# Fitting a nanobody to a cyclophilin-like domain

How do you grip a surface that mixes charged lysines, greasy side chains and exposed backbone? Each calls for different chemistry, and a binder has to supply it all in a small space. That is the problem posed by this site on a cyclophilin TM1367-like domain-containing protein from a Candidatus Helarchaeota archaeon. The structures here are models, so read every effect on binding as a prediction.

Target sequence (possibly one domain of the protein): MVRTKAPRTVERILAKLPVTGRVSKQQHQLNLTIGIKMGKEKATAQAKAGDIAYWPMGDAISIFLDDMEPYGGINVIGNITSNLDRLMNLRLGTSLKINKK

Starting nanobody: QVQLQESGGGLVQPGGSLRLSCTASESSSSIYGMGWYRQISGKERELVARISMTYDYTDYSDSVKGRFTITRDNTKNTVYLQMNSLKRGDTAVYYCNALLLIDLLYTQIWGQGTQVTVSS

This is the structural model for those sequences.
Amino acid sequence: MVRTKAPRTVERILAKLPVTGRVSKQQHQLNLTIGIKMGKEKATAQAKAGDIAYWPMGDAISIFLDDMEPYGGINVIGNITSNLDRLMNLRLGTSLKINKK
Amino acid sequence: QVQLQESGGGLVQPGGSLRLSCTASESSSSIYGMGWYRQISGKERELVARISMTYDYTDYSDSVKGRFTITRDNTKNTVYLQMNSLKRGDTAVYYCNALLLIDLLYTQIWGQGTQVTVSS
Repeated sequence: MVRTKAPRTVERILAKLPVTGRVSKQQHQLNLTIGIKMGKEKATAQAKAGDIAYWPMGDAISIFLDDMEPYGGINVIGNITSNLDRLMNLRLGTSLKINKK
Repeated sequence: QVQLQESGGGLVQPGGSLRLSCTASESSSSIYGMGWYRQISGKERELVARISMTYDYTDYSDSVKGRFTITRDNTKNTVYLQMNSLKRGDTAVYYCNALLLIDLLYTQIWGQGTQVTVSS
């Protein structure tokens, strides 16, 4: 499956950064609520391990630790190529901050 | 403790219409989404339609687009599935579903199901 980035989703996320919040979890999906309230943009029903996406149902940035089918589809915006194992060990409720580079 | 109560199933002829209702036992900010899945005999449960309970977002399977419409009434903690142009292939048990966030953990809950039979 070919994934296409969601450029309008990326733009709205960048406008909200930095974002700090507590991690919520759904099996293999880590979430940080960001409050952009967007719908689907080039959405997929299939997440791959390492995907970073906007998840409209939770209004959140989501990181996927394994292949799964998310509730409500996702707008993929990137991927993680390293340190996935450290993210697998994050505790529920850990406070995270996401910044621009 | 949130419980889901479905209603509106039944027997209908091809081309007919039915309206399913699903009511959550309490209004809660913990409910993020509600929807309908169905299980056709001999197959796995599949998505029919979902709606966000907090903003303007709906999701339909391709097999029902244009024929089924999901709506919500937050004052009654209820979602509806309007099913038009029913086909024999729509015969299934229809399950209400809800997505909850409790203590930073997303969880799905399910109703007991309601039978929809499309037959002449």

Numbering runs sequentially along each chain rather than following an antibody scheme. Each variant is compared with the parent, the best design so far.

## 1. Leu104 to Asn

The binder's Leu104, in CDR3, rests against the target's Ser24 and Leu92 and forms a backbone hydrogen bond with Lys25. Does Asn bind better?

Result: No, predicted binding is about the same, and the parent stays. Asn loses Leu92 but keeps Ser24 and the backbone bond, while binder Tyr106 picks up Ser24. Leucine's side chain seems to add little.

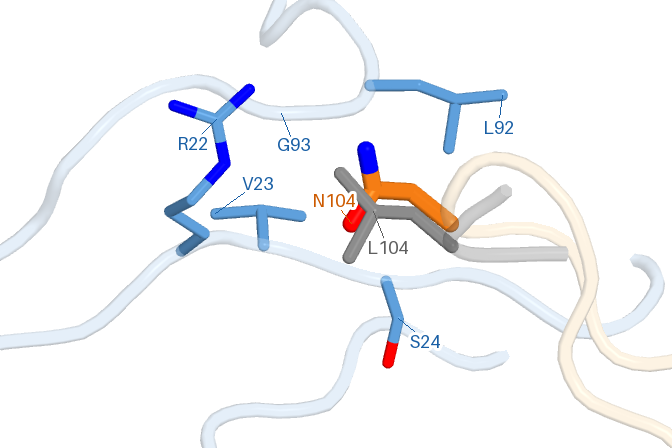
Leu104 to Asn near Ser24 and Leu92, with the old side chain gray, the new one orange and target residues blue. Here and below, any dashes link polar atoms that lie close in one sampled model; the text follows the consensus of the predictions, so the two can differ.

## 2. Asp59 to Gly

In CDR2, the binder's Asp59 forms a salt bridge with target Lys40. Does a swap to Gly gain or lose affinity?

Result: It loses a great deal of predicted affinity and is dropped. No reliable pose emerges, which suggests that the charge pair helps anchor the binder.

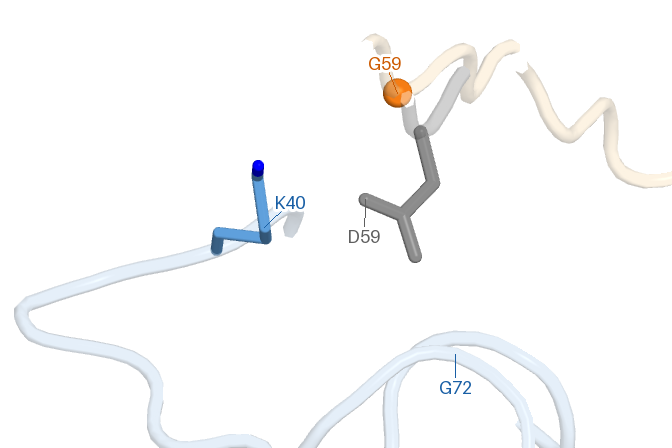
Asp59 to Gly near target Lys40 and Gly72.

## 3. Asp59 to Ile, Asn97 to Lys

Binder Asp59 pairs with target Lys40, while Asn97 in CDR3 touches and hydrogen-bonds to target Tyr71. Do these swaps make the binder less sticky?

Result: Yes, far less in the prediction, so the parent stays. The model finds no convincing complex. Losing the salt bridge could be enough, but the two effects cannot be separated.

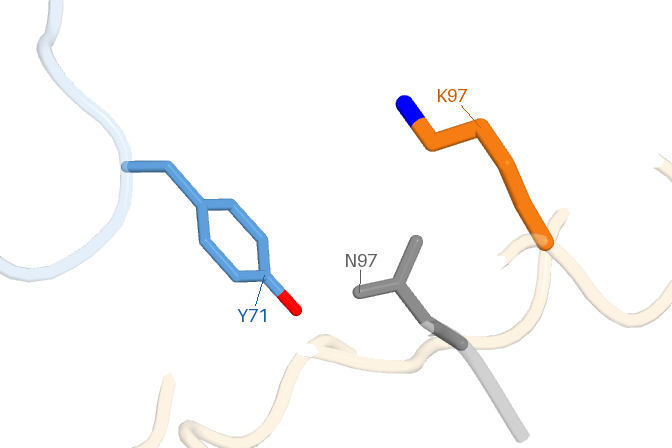
Asn97 to Lys beside target Tyr71.

## 4. Gly35 to Tyr

The binder's Gly35, in CDR1, only grazes target Tyr71. What does Tyr here do to binding?

Result: Predicted binding weakens sharply, and the swap is discarded. There is no trustworthy pose to inspect, but a ring may simply not fit where glycine sits.

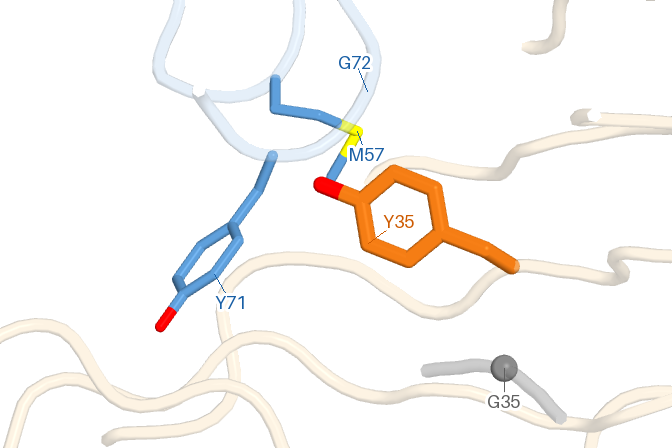
Gly35 to Tyr near target Met57, Tyr71 and Gly72.

## 5. Tyr106 to Phe

In CDR3, binder Tyr106 lies against the target's Gln26, Asn31 and Trp55, its backbone bonded to Lys25. Does Phe bind better?

Result: No, modeled binding is about level, and Tyr stays. Phe trades Asn31 for Ser24 and keeps the rest, so the hydroxyl looks dispensable.

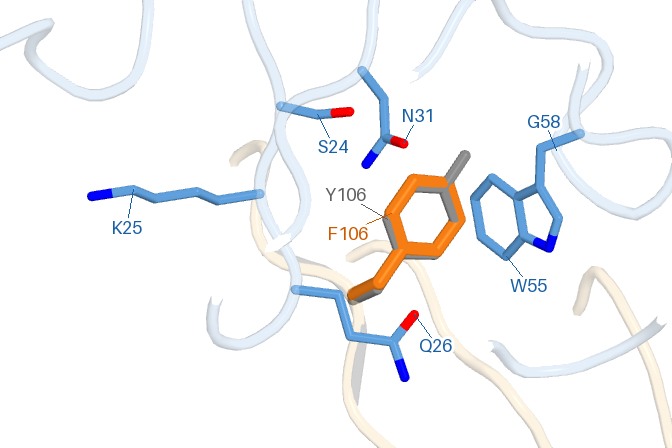
Tyr106 to Phe near target Ser24, Gln26, Asn31 and Trp55.

## 6. Leu99 to Phe

Binder Leu99, also in CDR3, nestles against the target's Trp55 and Tyr71. Is affinity gained or lost with Phe?

Result: Predicted affinity falls, so Leu stays. The pose becomes uncertain. Another ring might seem a natural partner for two aromatics, but the space probably suits leucine's smaller, more flexible shape.

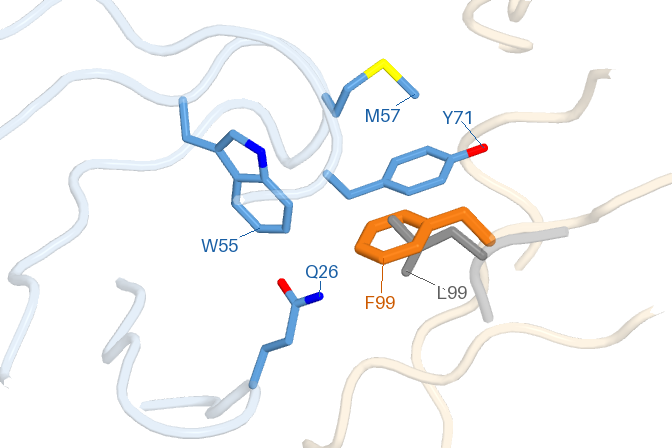
Leu99 to Phe near target Trp55 and Tyr71.

## 7. Tyr55 to Leu, Ala98 to Asn

The binder's Tyr55, in CDR2, contacts target Lys37 and Pro56 and hydrogen-bonds to the backbone of Met38 and Pro56. Binder Ala98 just brushes target Tyr71. Is this variant less sticky?

Result: No, it is predicted to be about as sticky, and the parent stays. Leu keeps the packing without the hydrogen bonds, and Asn98 remains peripheral. New contacts may compensate: binder Thr58 bonds through its backbone to target Lys40, and binder Leu105 meets target Lys25.

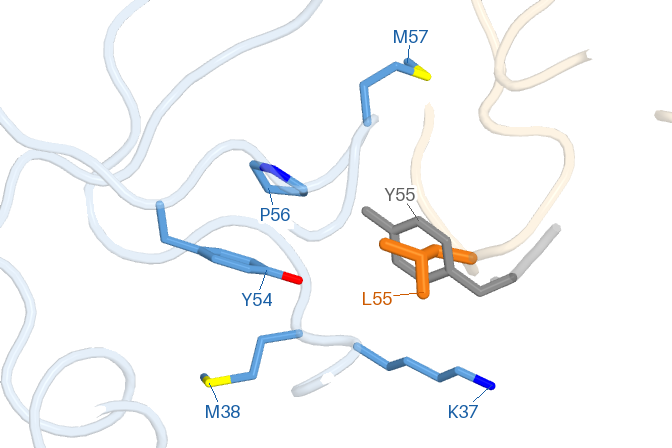
Tyr55 to Leu near target Lys37, Met38 and Pro56.

## 8. Gly33 to Ile, Arg50 to Lys

Binder Gly33 in CDR1 lightly touches the target's Met57 and Tyr71, and Arg50 in CDR2 presses on both. What do these swaps do to binding?

Result: They greatly weaken predicted binding and are dropped. No dependable pose remains. Crowding by Ile is plausible, though Lys may also contribute.

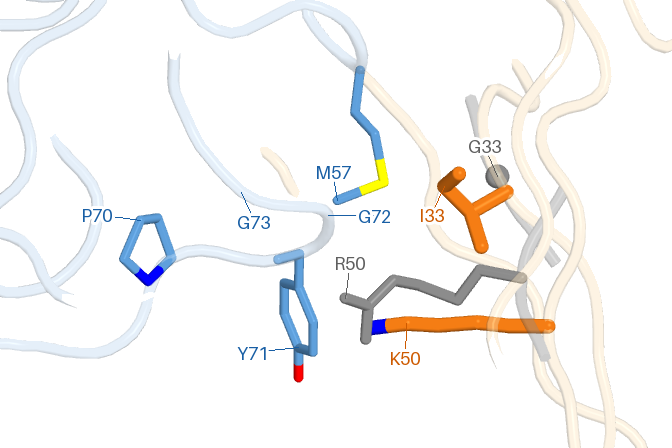
Gly33 to Ile and Arg50 to Lys near target Met57 and Tyr71.

## 9. Leu105 to Asn

In CDR3, binder Leu105 makes only glancing contact with target Lys25. Does Asn improve binding?

Result: No, computed binding hardly moves, and Leu stays. Asn merely skims target Lys25 and Leu92, so this side chain probably matters little.

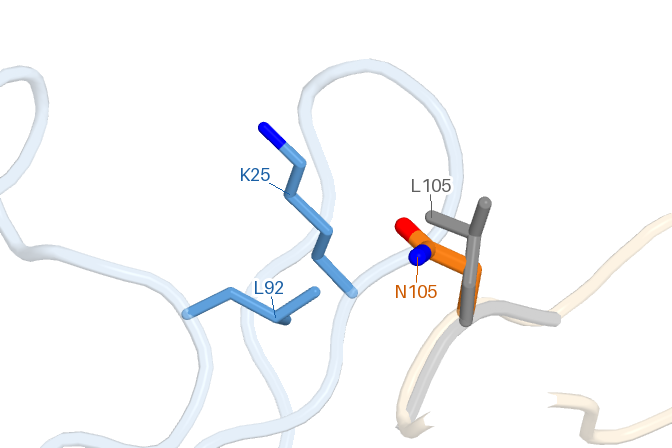
Leu105 to Asn near target Lys25 and Leu92.

## 10. Leu104 to Tyr

Binder Leu104 still touches target Ser24 and Leu92, with its backbone bonded to Lys25. Does Tyr gain or lose affinity?

Result: It gains predicted affinity, and this variant becomes the parent. Tyr keeps those contacts and reaches target Arg22 and Gly93, while binder Tyr106 adds Ser24. The broad ring likely covers surface that neither Leu nor Asn can reach.

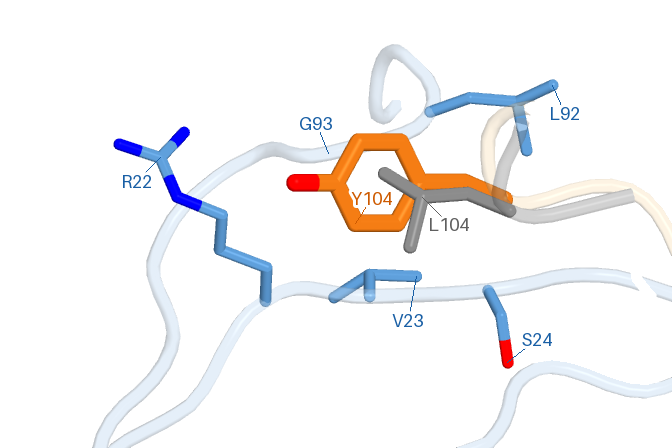
Leu104 to Tyr near target Arg22, Ser24, Leu92 and Gly93.

## 11. Arg50 to Leu

In the new parent, binder Arg50 lies against the target's Met57, Tyr71 and Gly72. Does Leu make it less sticky?

Result: No, it is predicted to be stickier, and Leu is carried forward. Leu keeps Met57 and Tyr71, whose largely nonpolar surfaces probably prefer an uncharged neighbor. Binder Asp59 now also packs against target Lys40 and hydrogen-bonds to the Gly73 backbone. The gain comes despite binder Lys65 approaching the like-charged Lys40.

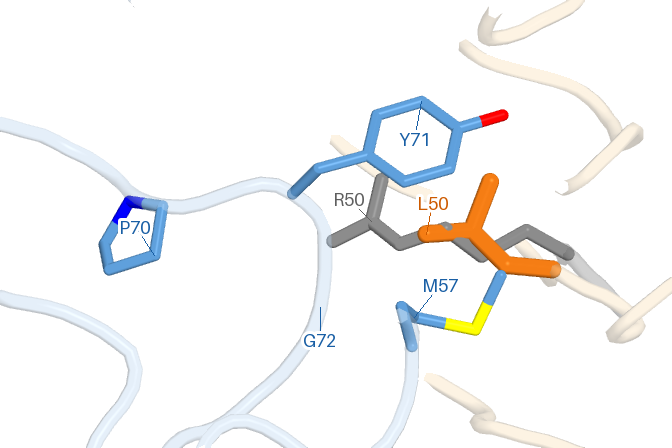
Arg50 to Leu near target Met57, Tyr71 and Gly72.

## 12. Tyr104 to Gly

Binder Tyr104 spans the target's Arg22, Ser24, Leu92 and Gly93. What does Gly do to binding?

Result: It weakens predicted binding, so Tyr stays. Only the backbone bond to target Lys25 survives here, and binder Tyr106 loses packing against Ser24 and Lys25. The ring appears to support its neighbor as well as cover the target.

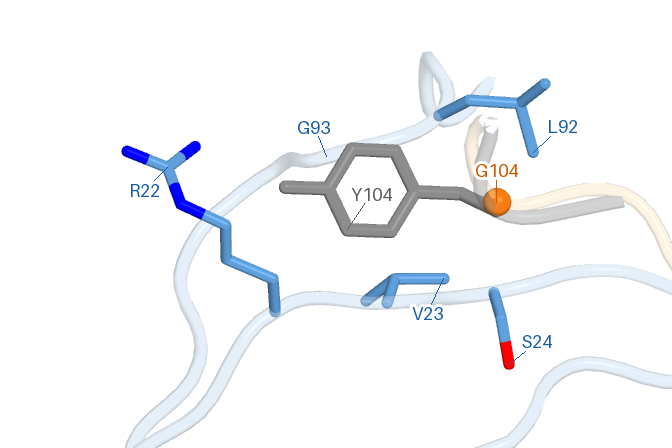
Tyr104 to Gly near target Arg22, Ser24, Leu92 and Gly93.

## 13. Tyr106 to Phe

Binder Tyr106 now contacts the target's Ser24, Lys25, Gln26 and Trp55. Does Phe bind better in this setting?

Result: No, the prediction is about the same, and the parent stays. Every contact at this position persists, again suggesting that the hydroxyl contributes little.

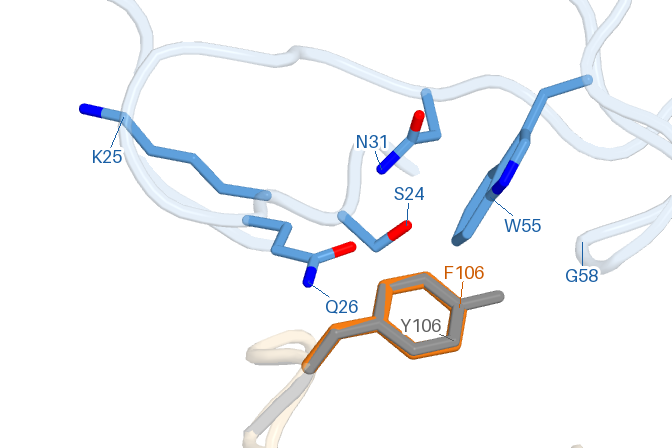
Tyr106 to Phe near target Ser24, Lys25, Gln26 and Trp55.

## 14. Tyr57 to His, Tyr106 to Trp

In CDR2, binder Tyr57 touches the target's Gly39, Lys40, Pro56 and Met57. Binder Tyr106 covers target Ser24 through Gln26, plus Trp55. Does this pair gain or lose affinity?

Result: It gains predicted affinity, and both swaps enter the parent. Trp adds a hydrogen bond to target Ser24 and reaches Gly58, while His lets go of Lys40. Binder Tyr55 gains contacts with Met38, Tyr54 and the target's own Asp59, though binder Leu105 loses its packing. The larger ring and its NH offer a plausible explanation, but neither swap is tested alone.

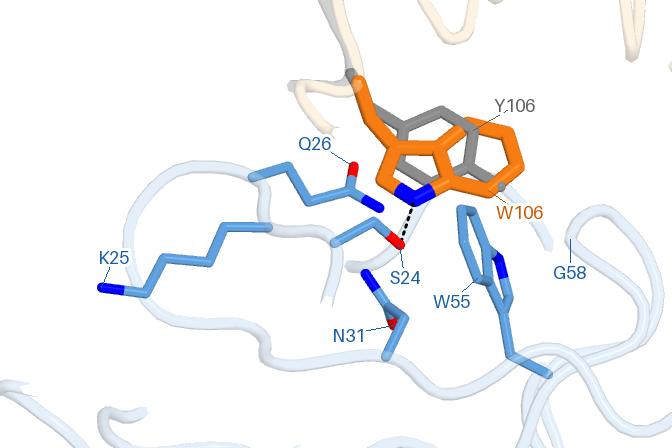
Tyr106 to Trp near target Ser24, Gln26, Trp55 and Gly58.

## 15. Leu50 to Arg, Trp106 to Phe

Binder Leu50 sits on target Met57 and Tyr71, while Trp106 hydrogen-bonds to target Ser24 and extends to Gly58. Do these swaps reduce stickiness?

Result: Yes, by a wide predicted margin, so the parent stays. Arg adds contact with target Gly72, Phe gives up the Ser24 bond and Gly58, and binder Tyr55 loses its hold on target Met38 and Tyr54. Arg has already trailed Leu in a direct comparison, but both swaps may contribute.

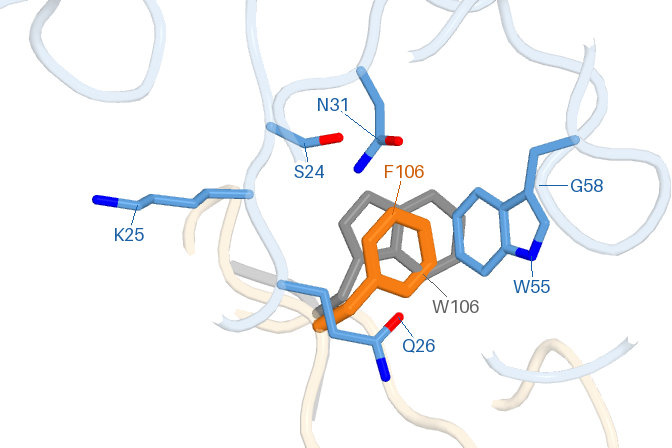
Trp106 to Phe near target Ser24, Trp55 and Gly58.

## 16. Leu50 to Phe, Ser52 to Lys

Binder Leu50 contacts target Met57 and Tyr71, and nearby Ser52 grazes Met57. What does this pair do to binding?

Result: Modeled binding drops steeply, and neither swap is kept. Lys meets target Met57 and bonds to the Pro56 backbone, but Phe loses Tyr71, and binder Tyr55 parts from target Met38 and Tyr54. Together, the bulkier side chains may push CDR2 out of position.

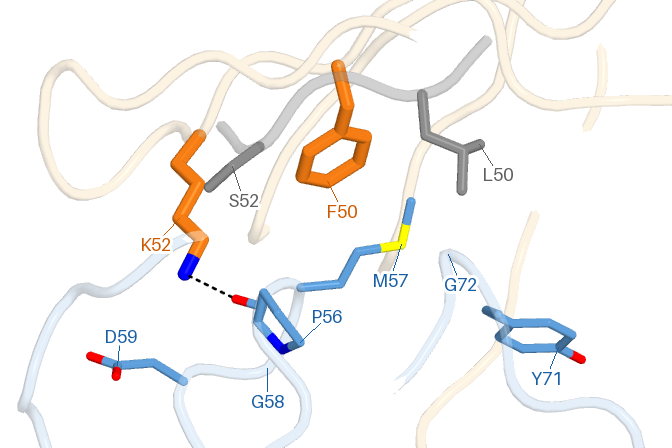
Leu50 to Phe and Ser52 to Lys near target Pro56, Met57 and Tyr71.

## 17. Asp59 to Gly

Binder Asp59 now holds both target Lys40 and the Gly73 backbone. Does Gly bind better here?

Result: No, predicted binding is worse, and Asp stays. The salt bridge and hydrogen bond vanish, and binder Leu50 loses target Met57, although His57 picks up Lys40. A pose survives this time, perhaps because the rest of the interface has improved.

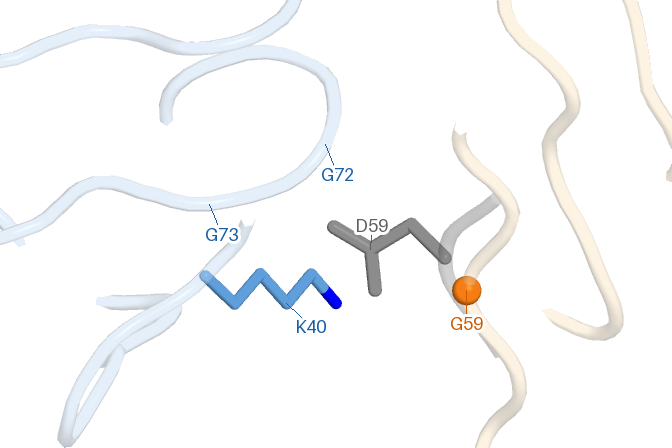
Asp59 to Gly near target Lys40, Gly72 and Gly73.

## What this target wants

The best design is variant 14, which carries Arg50 to Leu, Tyr57 to His, Leu104 to Tyr and Tyr106 to Trp. It has a confidently modeled interface and far better predicted binding than the starting nanobody.

Final sequence: QVQLQESGGGLVQPGGSLRLSCTASESSSSIYGMGWYRQISGKERELVALISMTYDHTDYSDSVKGRFTITRDNTKNTVYLQMNSLKRGDTAVYYCNALLLIDYLWTQIWGQGTQVTVSS

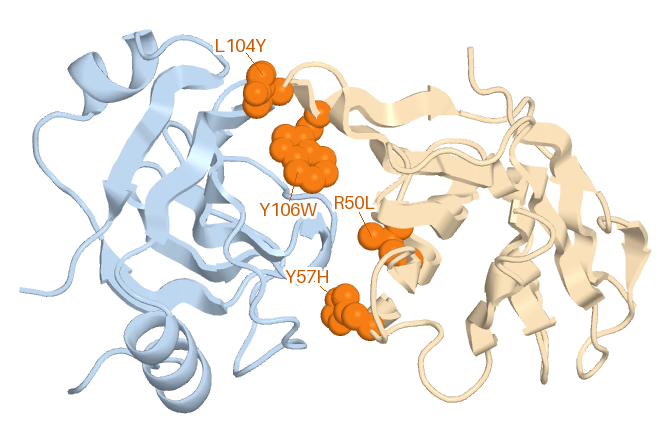
The final complex, with the target pale blue, the binder pale orange and changed side chains as orange spheres.

In CDR2, the predictions favor Asp59 facing target Lys40, and a medium-sized hydrophobe, Leu50, against target Met57 and Tyr71. In CDR3, they favor Leu99 against the target's Trp55 and Tyr71, plus broad rings at 104 and 106, where the backbone pairs with target Lys25. Tyr104 helps on its own, whereas Trp106 and His57 are supported only as a pair. Binder Asn97 supplies a hydrogen bond to target Tyr71, though its value is never isolated, and position 105 looks tolerant.

The predictions argue against removing the acid at 59, stripping the ring from 104, restoring Arg at 50, or putting a ring at 35 or 99. Extra bulk at 33, 50 and 52 also deserves caution, though that evidence comes only from paired swaps.